Q: The target is an Immunity protein 35 domain-containing protein from Chitinophagaceae: MLNFEQAKVIALSKLKEIENEAKIRLAFFENDTLSFDYGWVFFYQSEEFVKTGDTQNMIGGNAPILIDKYDGNIYLTGTRKDIKEYVKIYSEFKKTWLS

The starting design is a nanobody: QVQLVESGGGLVQAGGSLRLSCTASGRTFDIKVMAWFRQAPGKERDRVSAISVIVGLKWYHDSVKGRFTISRDNAKNTVYLQMNSLKPEDTAVYYCAAARQIPGLGEEGFDYWGQGTQVTVSS

How does it sit?

A: Every structure and outcome here is computed, not measured. Residues are numbered sequentially along each chain, without an antibody numbering scheme. The nanobody rests on a helical, largely aromatic surface. In CDR1, K32 meets target I89 and V33 meets F93. CDR2 covers target Y75, Y86, I89, Y90, F93, K94, W97 and L98. CDR3 reaches target E92 and W97, and framework R47 also lies against W97.

Q: Binder G106, in CDR3, has no steady target contact. Does G106→D undermine what the starting design already does well?

A: Yes, it is predicted to undermine it badly, leaving no reliable binding pose. Contacts don't explain this. The loop may need glycine's flexibility, or may not tolerate a charge there.

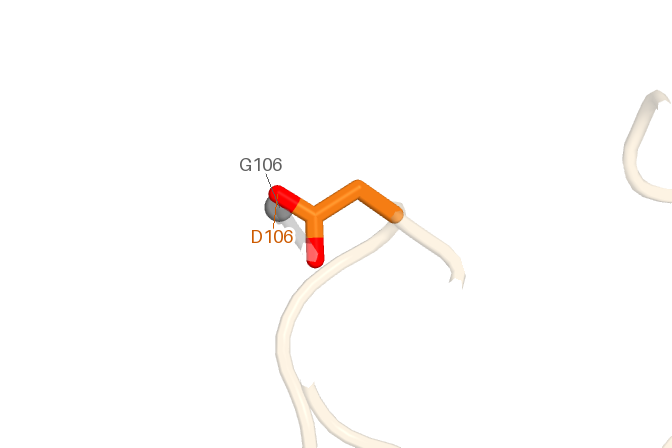
Binder G106→D, with no target residue near enough to draw; close-ups show old side chains in gray, new ones in orange and target residues in blue. Dashes in these pictures mark polar contacts in a single prediction; the text goes by what most predictions agree on, which may be fewer bonds.

Q: Binder V33 touches target F93, and I54 in CDR2 touches I89. Is V33→L/I54→L expected to keep, gain or lose binding?

A: It is likely to lose binding, and no convincing pose emerges. Leucine keeps both positions hydrophobic but branches farther from the backbone, so shape may matter. Either mutation could be responsible.

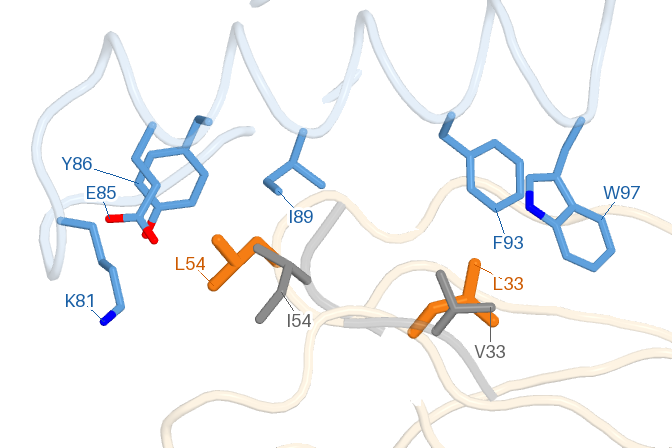
Binder V33→L/I54→L near target Y86, I89, F93 and W97.

Q: Binder K32 meets target I89, while V55 in CDR2 meets Y86, I89 and Y90. Is K32→N/V55→I likely to gain or lose affinity?

A: It is likely to gain affinity, and becomes the parent sequence. N32 only grazes I89, while I55 lies against target Y75, T77 and Y90. Isoleucine's extra carbon may help it reach the strand carrying Y75, though the two mutations share the credit.

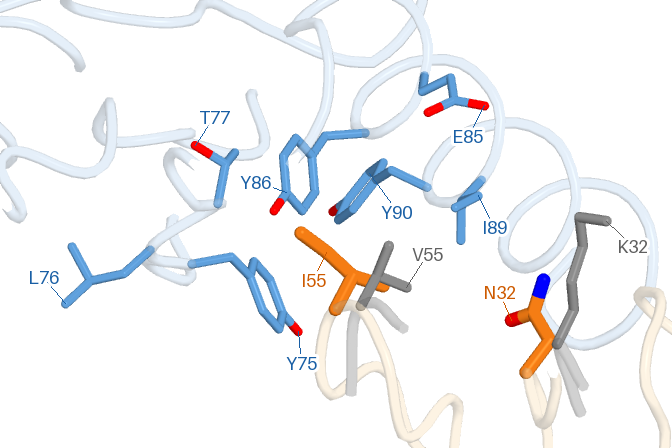
Binder K32→N/V55→I near target Y75, T77, Y86, I89 and Y90.

Q: Binder L57 in CDR2 contacts target Y75, Y90, F93 and K94, and L105 in CDR3 contacts W97. Is predicted binding stronger or weaker with L57→A/L105→R?

A: Stronger, and this is the new parent sequence. A57 keeps the aromatic contacts but gives up K94, and binder W59 leaves F93. R105 brushes target T96, W97, L98 and S99. Alanine may let CDR2 settle more comfortably, while arginine's long, polar side chain may suit the helix end. This design cannot separate the two effects.

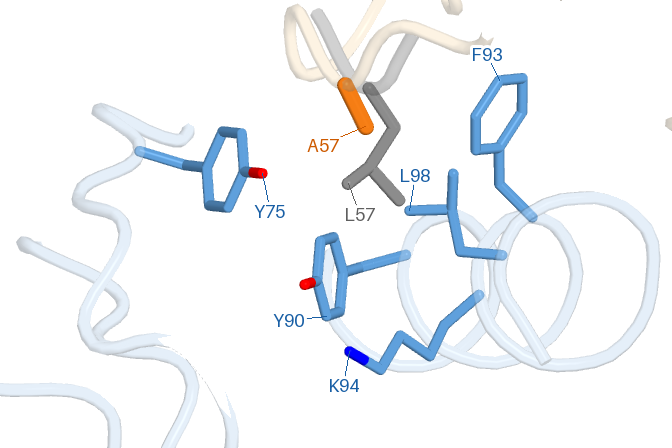
Binder L57→A near target Y75, Y90, F93, K94 and L98.

Q: Binder S52 in CDR2 touches target F93, and I54 now touches K81, Y86 and I89. Is S52→R/I54→V predicted to be a better, worse or equivalent binder?

A: A far worse binder, with no dependable pose. A bulky, charged arginine may not fit where serine sits against an aromatic ring, although the valine could contribute too.

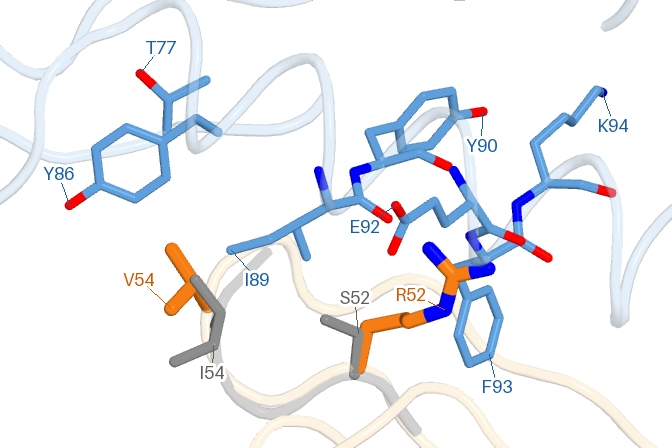
Binder S52→R/I54→V, laid onto the parent's pose, near target Y86, I89, Y90 and F93.

Q: Beside I54 and its contacts with target K81, Y86 and I89, binder I55 rests here against T77, Y86 and Y90. Should I expect I54→W/I55→L to boost binding?

A: No, expect a decline. W54 reaches target R80 but leaves I89, which binder L55 and N32 pick up. Binder F29 gains R80 and K81, while P103 loses its packing with W97. The larger ring may shift the nanobody, gaining contacts on one side at the other's expense.

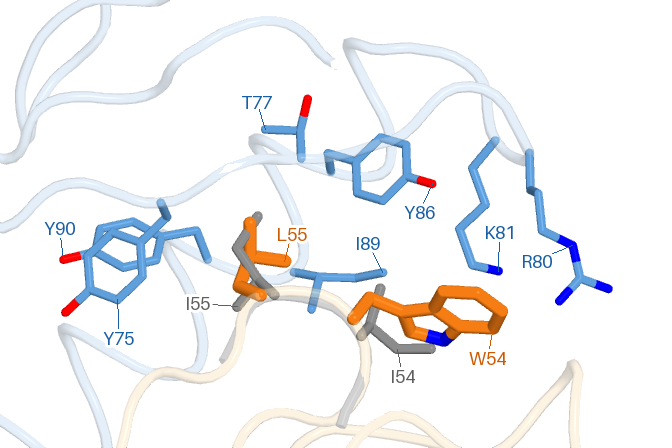
Binder I54→W/I55→L near target T77, R80, K81, Y86, I89 and Y90.

Q: Binder I54 contacts target K81, Y86 and I89, and R105 skims T96 through S99. Does I54→V/R105→K undermine what the parent sequence does well?

A: No, it is predicted to keep pace, and the parent sequence stays. V54 holds the same partners, while K105 only grazes T96. Both mutations preserve the side chain's chemistry. Since valine is tolerated here, S52→R looks the likelier cause of the earlier lost pose.

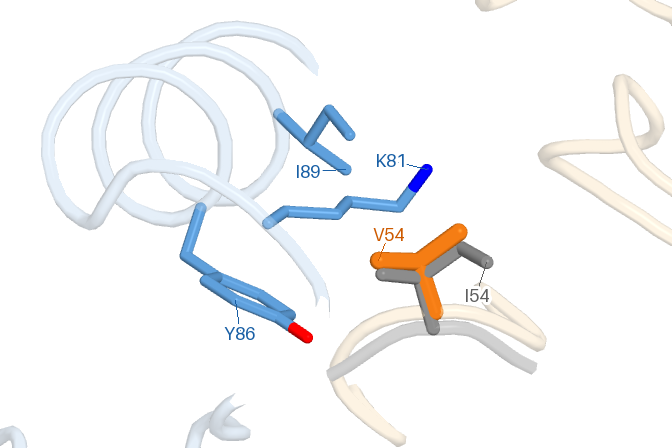
Binder I54→V near target K81, Y86 and I89.

Q: Binder A57 sits against target Y75, Y90 and F93. Is A57→L expected to keep, gain or lose binding?

A: It is likely to lose binding. Leucine touches the same residues, and binder W59 even regains F93, so the contacts alone don't explain it. This lone reversal does show that alanine is favored over leucine here, perhaps because space among the rings is tight.

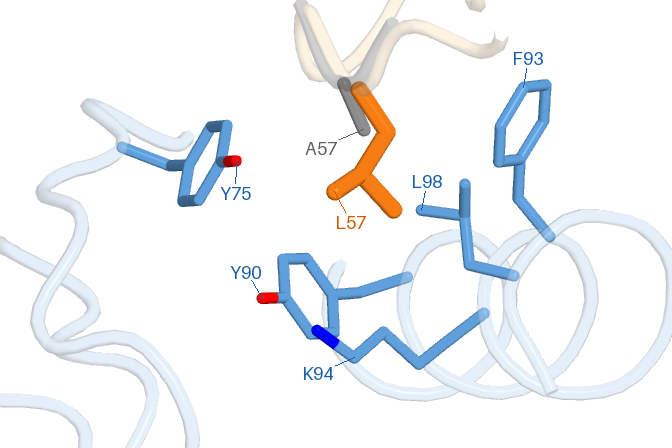
Binder A57→L near target Y75, Y90 and F93.

Q: Binder F110 in CDR3 leans on target W97. Is F110→M likely to gain or lose affinity?

A: It is likely to lose affinity. Methionine still touches W97, but a flexible chain probably matches tryptophan's flat surface less well than a rigid aromatic ring does.

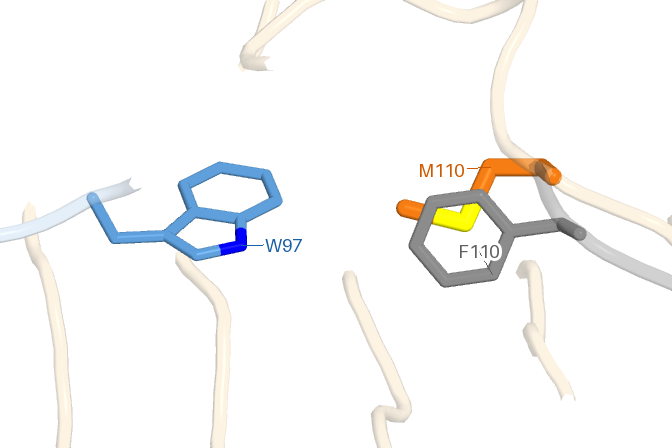
Binder F110→M beside target W97.

Q: Binder P103 in CDR3 lies against target W97 and hydrogen-bonds to it through the backbone. Is predicted binding stronger or weaker with P103→E?

A: Stronger, so it becomes the parent sequence. E103 makes no steady target contact, but binder R105 now rests firmly against T96. Removing proline's constraint may let the loop place its other residues better. That is an inference, as the contacts explain little of the gain.

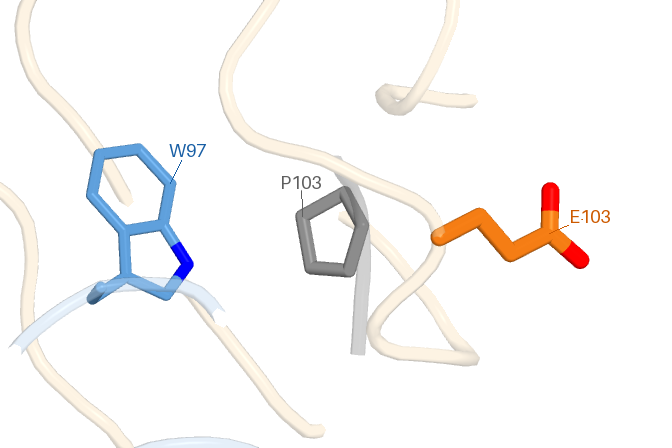
Binder P103→E near target W97.

Q: Binder G56 in CDR2 grazes target Y75, and R105 now lies along T96 and W97. Is G56→H/R105→H predicted to be better, worse or equivalent?

A: A worse binder. Both histidines keep those partners, but binder I55 loses Y86, and I102 trades T96 for I89. Replacing glycine might strain CDR2, or the shorter residue at 105 might shift CDR3.

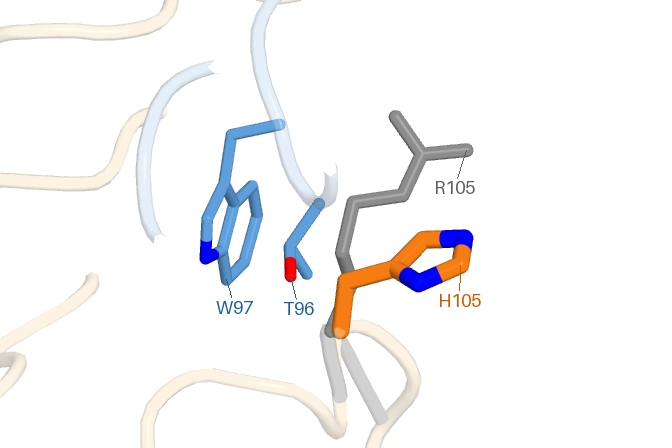
Binder R105→H near target T96 and W97.

Q: Binder R105 contacts target T96 and W97, and F110 contacts W97. Should I expect R105→L/F110→K to boost binding?

A: No, expect a decline. L105 keeps only W97, and K110 has no steady contact. Binder A50 and W59 gain F93 as V33 loses it, and binder E103 comes close to target E92. Losing the ring beside W97 and bringing negative charges together could both hurt.

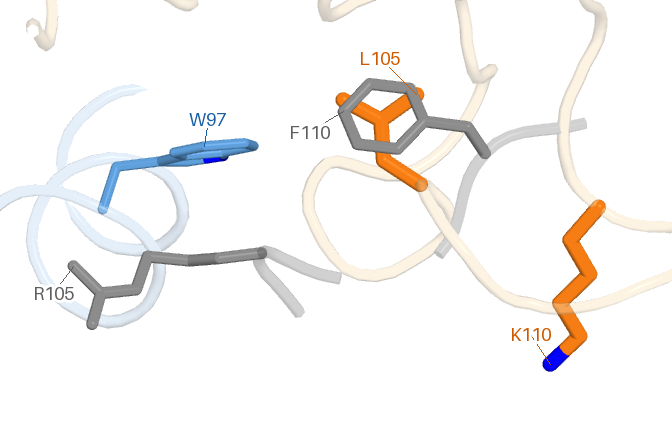
Binder R105→L/F110→K near target W97, with the old binder laid onto the new pose.

Q: Binder I54 meets target K81, Y86 and I89, while I55 meets Y75, T77, Y86 and Y90. Does I54→E/I55→M undermine what the parent sequence does well?

A: Yes, severely, according to the prediction. E54 forms salt bridges with target R80 and K81 and a hydrogen bond to Y86, and binder R105 hydrogen-bonds to the T96 backbone. However, E54 leaves I89, M55 leaves Y86 and A57 leaves Y90. Charged groups pay a price for shedding water, so the new bonds may not offset the lost hydrophobic fit.

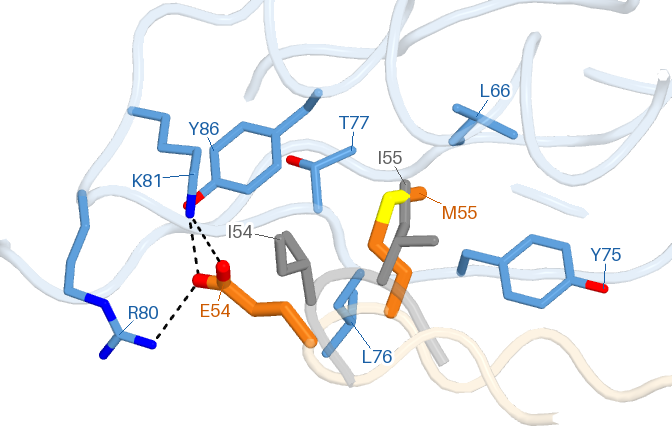
Binder I54→E/I55→M near target Y75, T77, R80, K81 and Y86.

Q: Binder I55 spans target Y75, T77, Y86 and Y90, and R105 covers T96 and W97. Is I55→V/R105→K expected to keep, gain or lose binding?

A: It is likely to lose binding. V55 touches only I89 and Y90, and K105 only W97. Lysine was tolerated in an earlier design, which points toward valine's shorter reach, though the lost T96 contact may also matter in this parent sequence.

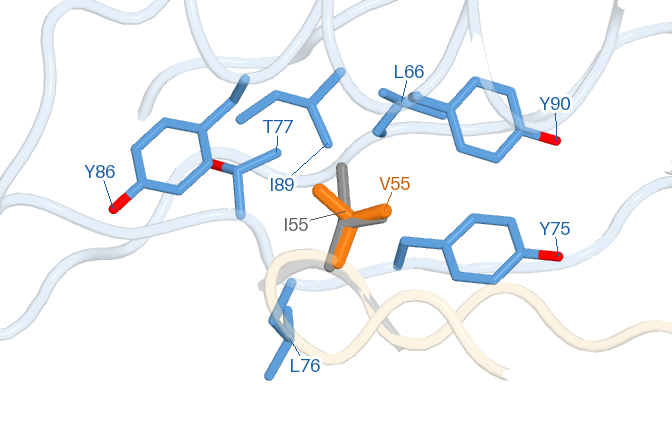
Binder I55→V near target Y75, T77, Y86, I89 and Y90.

Q: Binder I102 in CDR3 rests against target E92, F93 and T96, and R105 against T96 and W97. Is I102→T/R105→F likely to gain or lose affinity?

A: It is likely to lose affinity. F105 keeps arginine's partners, but T102 merely skims I89 and E92. The smaller, more polar threonine probably covers the helix less well, although phenylalanine may share the blame.

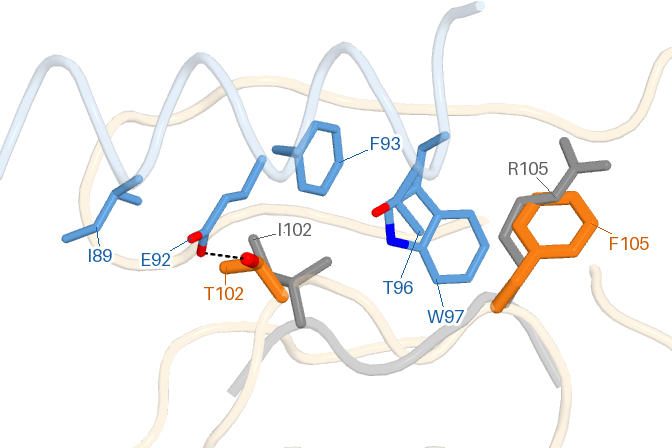
Binder I102→T/R105→F near target I89, E92, F93, T96 and W97.

Q: Binder S52 touches target F93, and A57 touches Y75, Y90 and F93. Is predicted binding stronger or weaker with S52→R/A57→G?

A: Much weaker, with no trustworthy pose. Both designs carrying R52 end this way, which suggests crowding at F93. Glycine also removes the methyl group facing the rings, but its own effect is unknown.

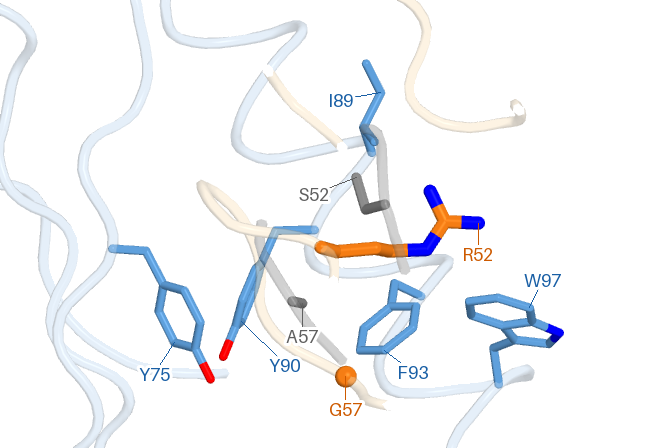
Binder S52→R/A57→G near target Y75, Y90, F93 and W97.

Q: Binder A50 in CDR2 sits against target W97. Is A50→S predicted to be better, worse or equivalent?

A: A far worse binder. S50 still touches W97 and binder I102 gains I89, so the contacts don't account for the drop. The added hydroxyl may be buried beside the ring without a hydrogen-bond partner.

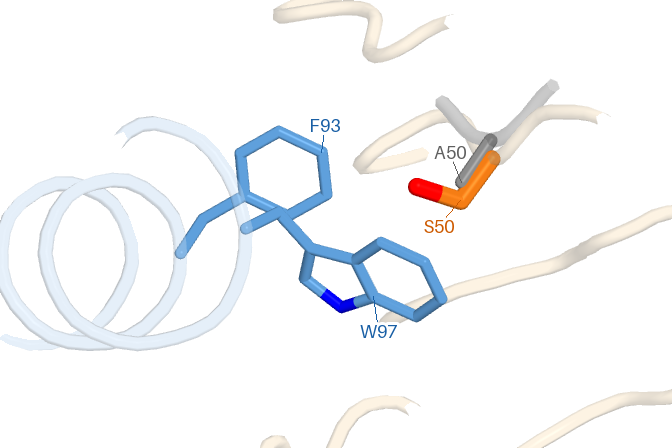
Binder A50→S near target F93 and W97.

Q: Which design is best overall?

A: The one carrying K32→N/V55→I/L57→A/P103→E/L105→R. It has a confidently modelled interface and is predicted to bind far better than the starting design.

Its sequence is: QVQLVESGGGLVQAGGSLRLSCTASGRTFDINVMAWFRQAPGKERDRVSAISVIIGAKWYHDSVKGRFTISRDNAKNTVYLQMNSLKPEDTAVYYCAAARQIEGRGEEGFDYWGQGTQVTVSS

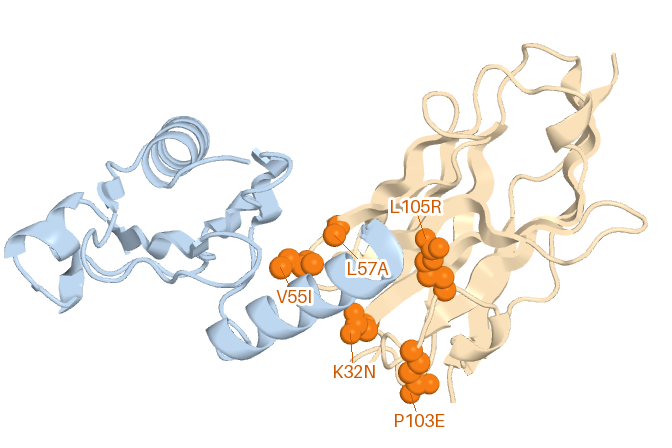
The whole final complex, with the target in pale blue, the binder in pale orange and side chains that differ from the start as orange spheres.

Q: What does this target want from a binder?

A: The predictions favor a close, mostly hydrophobic fit around target Y86, I89, Y90, F93 and W97, extending to Y75 and T77. Target W97 is surrounded by binder R47, A50, W59, R105 and F110, with W59 also hydrogen-bonding to its backbone. Single mutations support alanine at binder position 50, an aromatic ring at 110, alanine over leucine at 57, glycine at 106 and glutamate over proline at 103.

Paired mutations give less certain support to a small residue at binder position 52, isoleucine or valine at 54, and isoleucine at 55 and 102. Arginine at 105 is a reasonable choice beside target T96 and W97, though its contribution is never isolated.

The predictions argue against bulk or charge beside target F93, a hydroxyl at binder position 50, aspartate at 106, and trading CDR2's hydrophobic fit for salt bridges to target R80 and K81.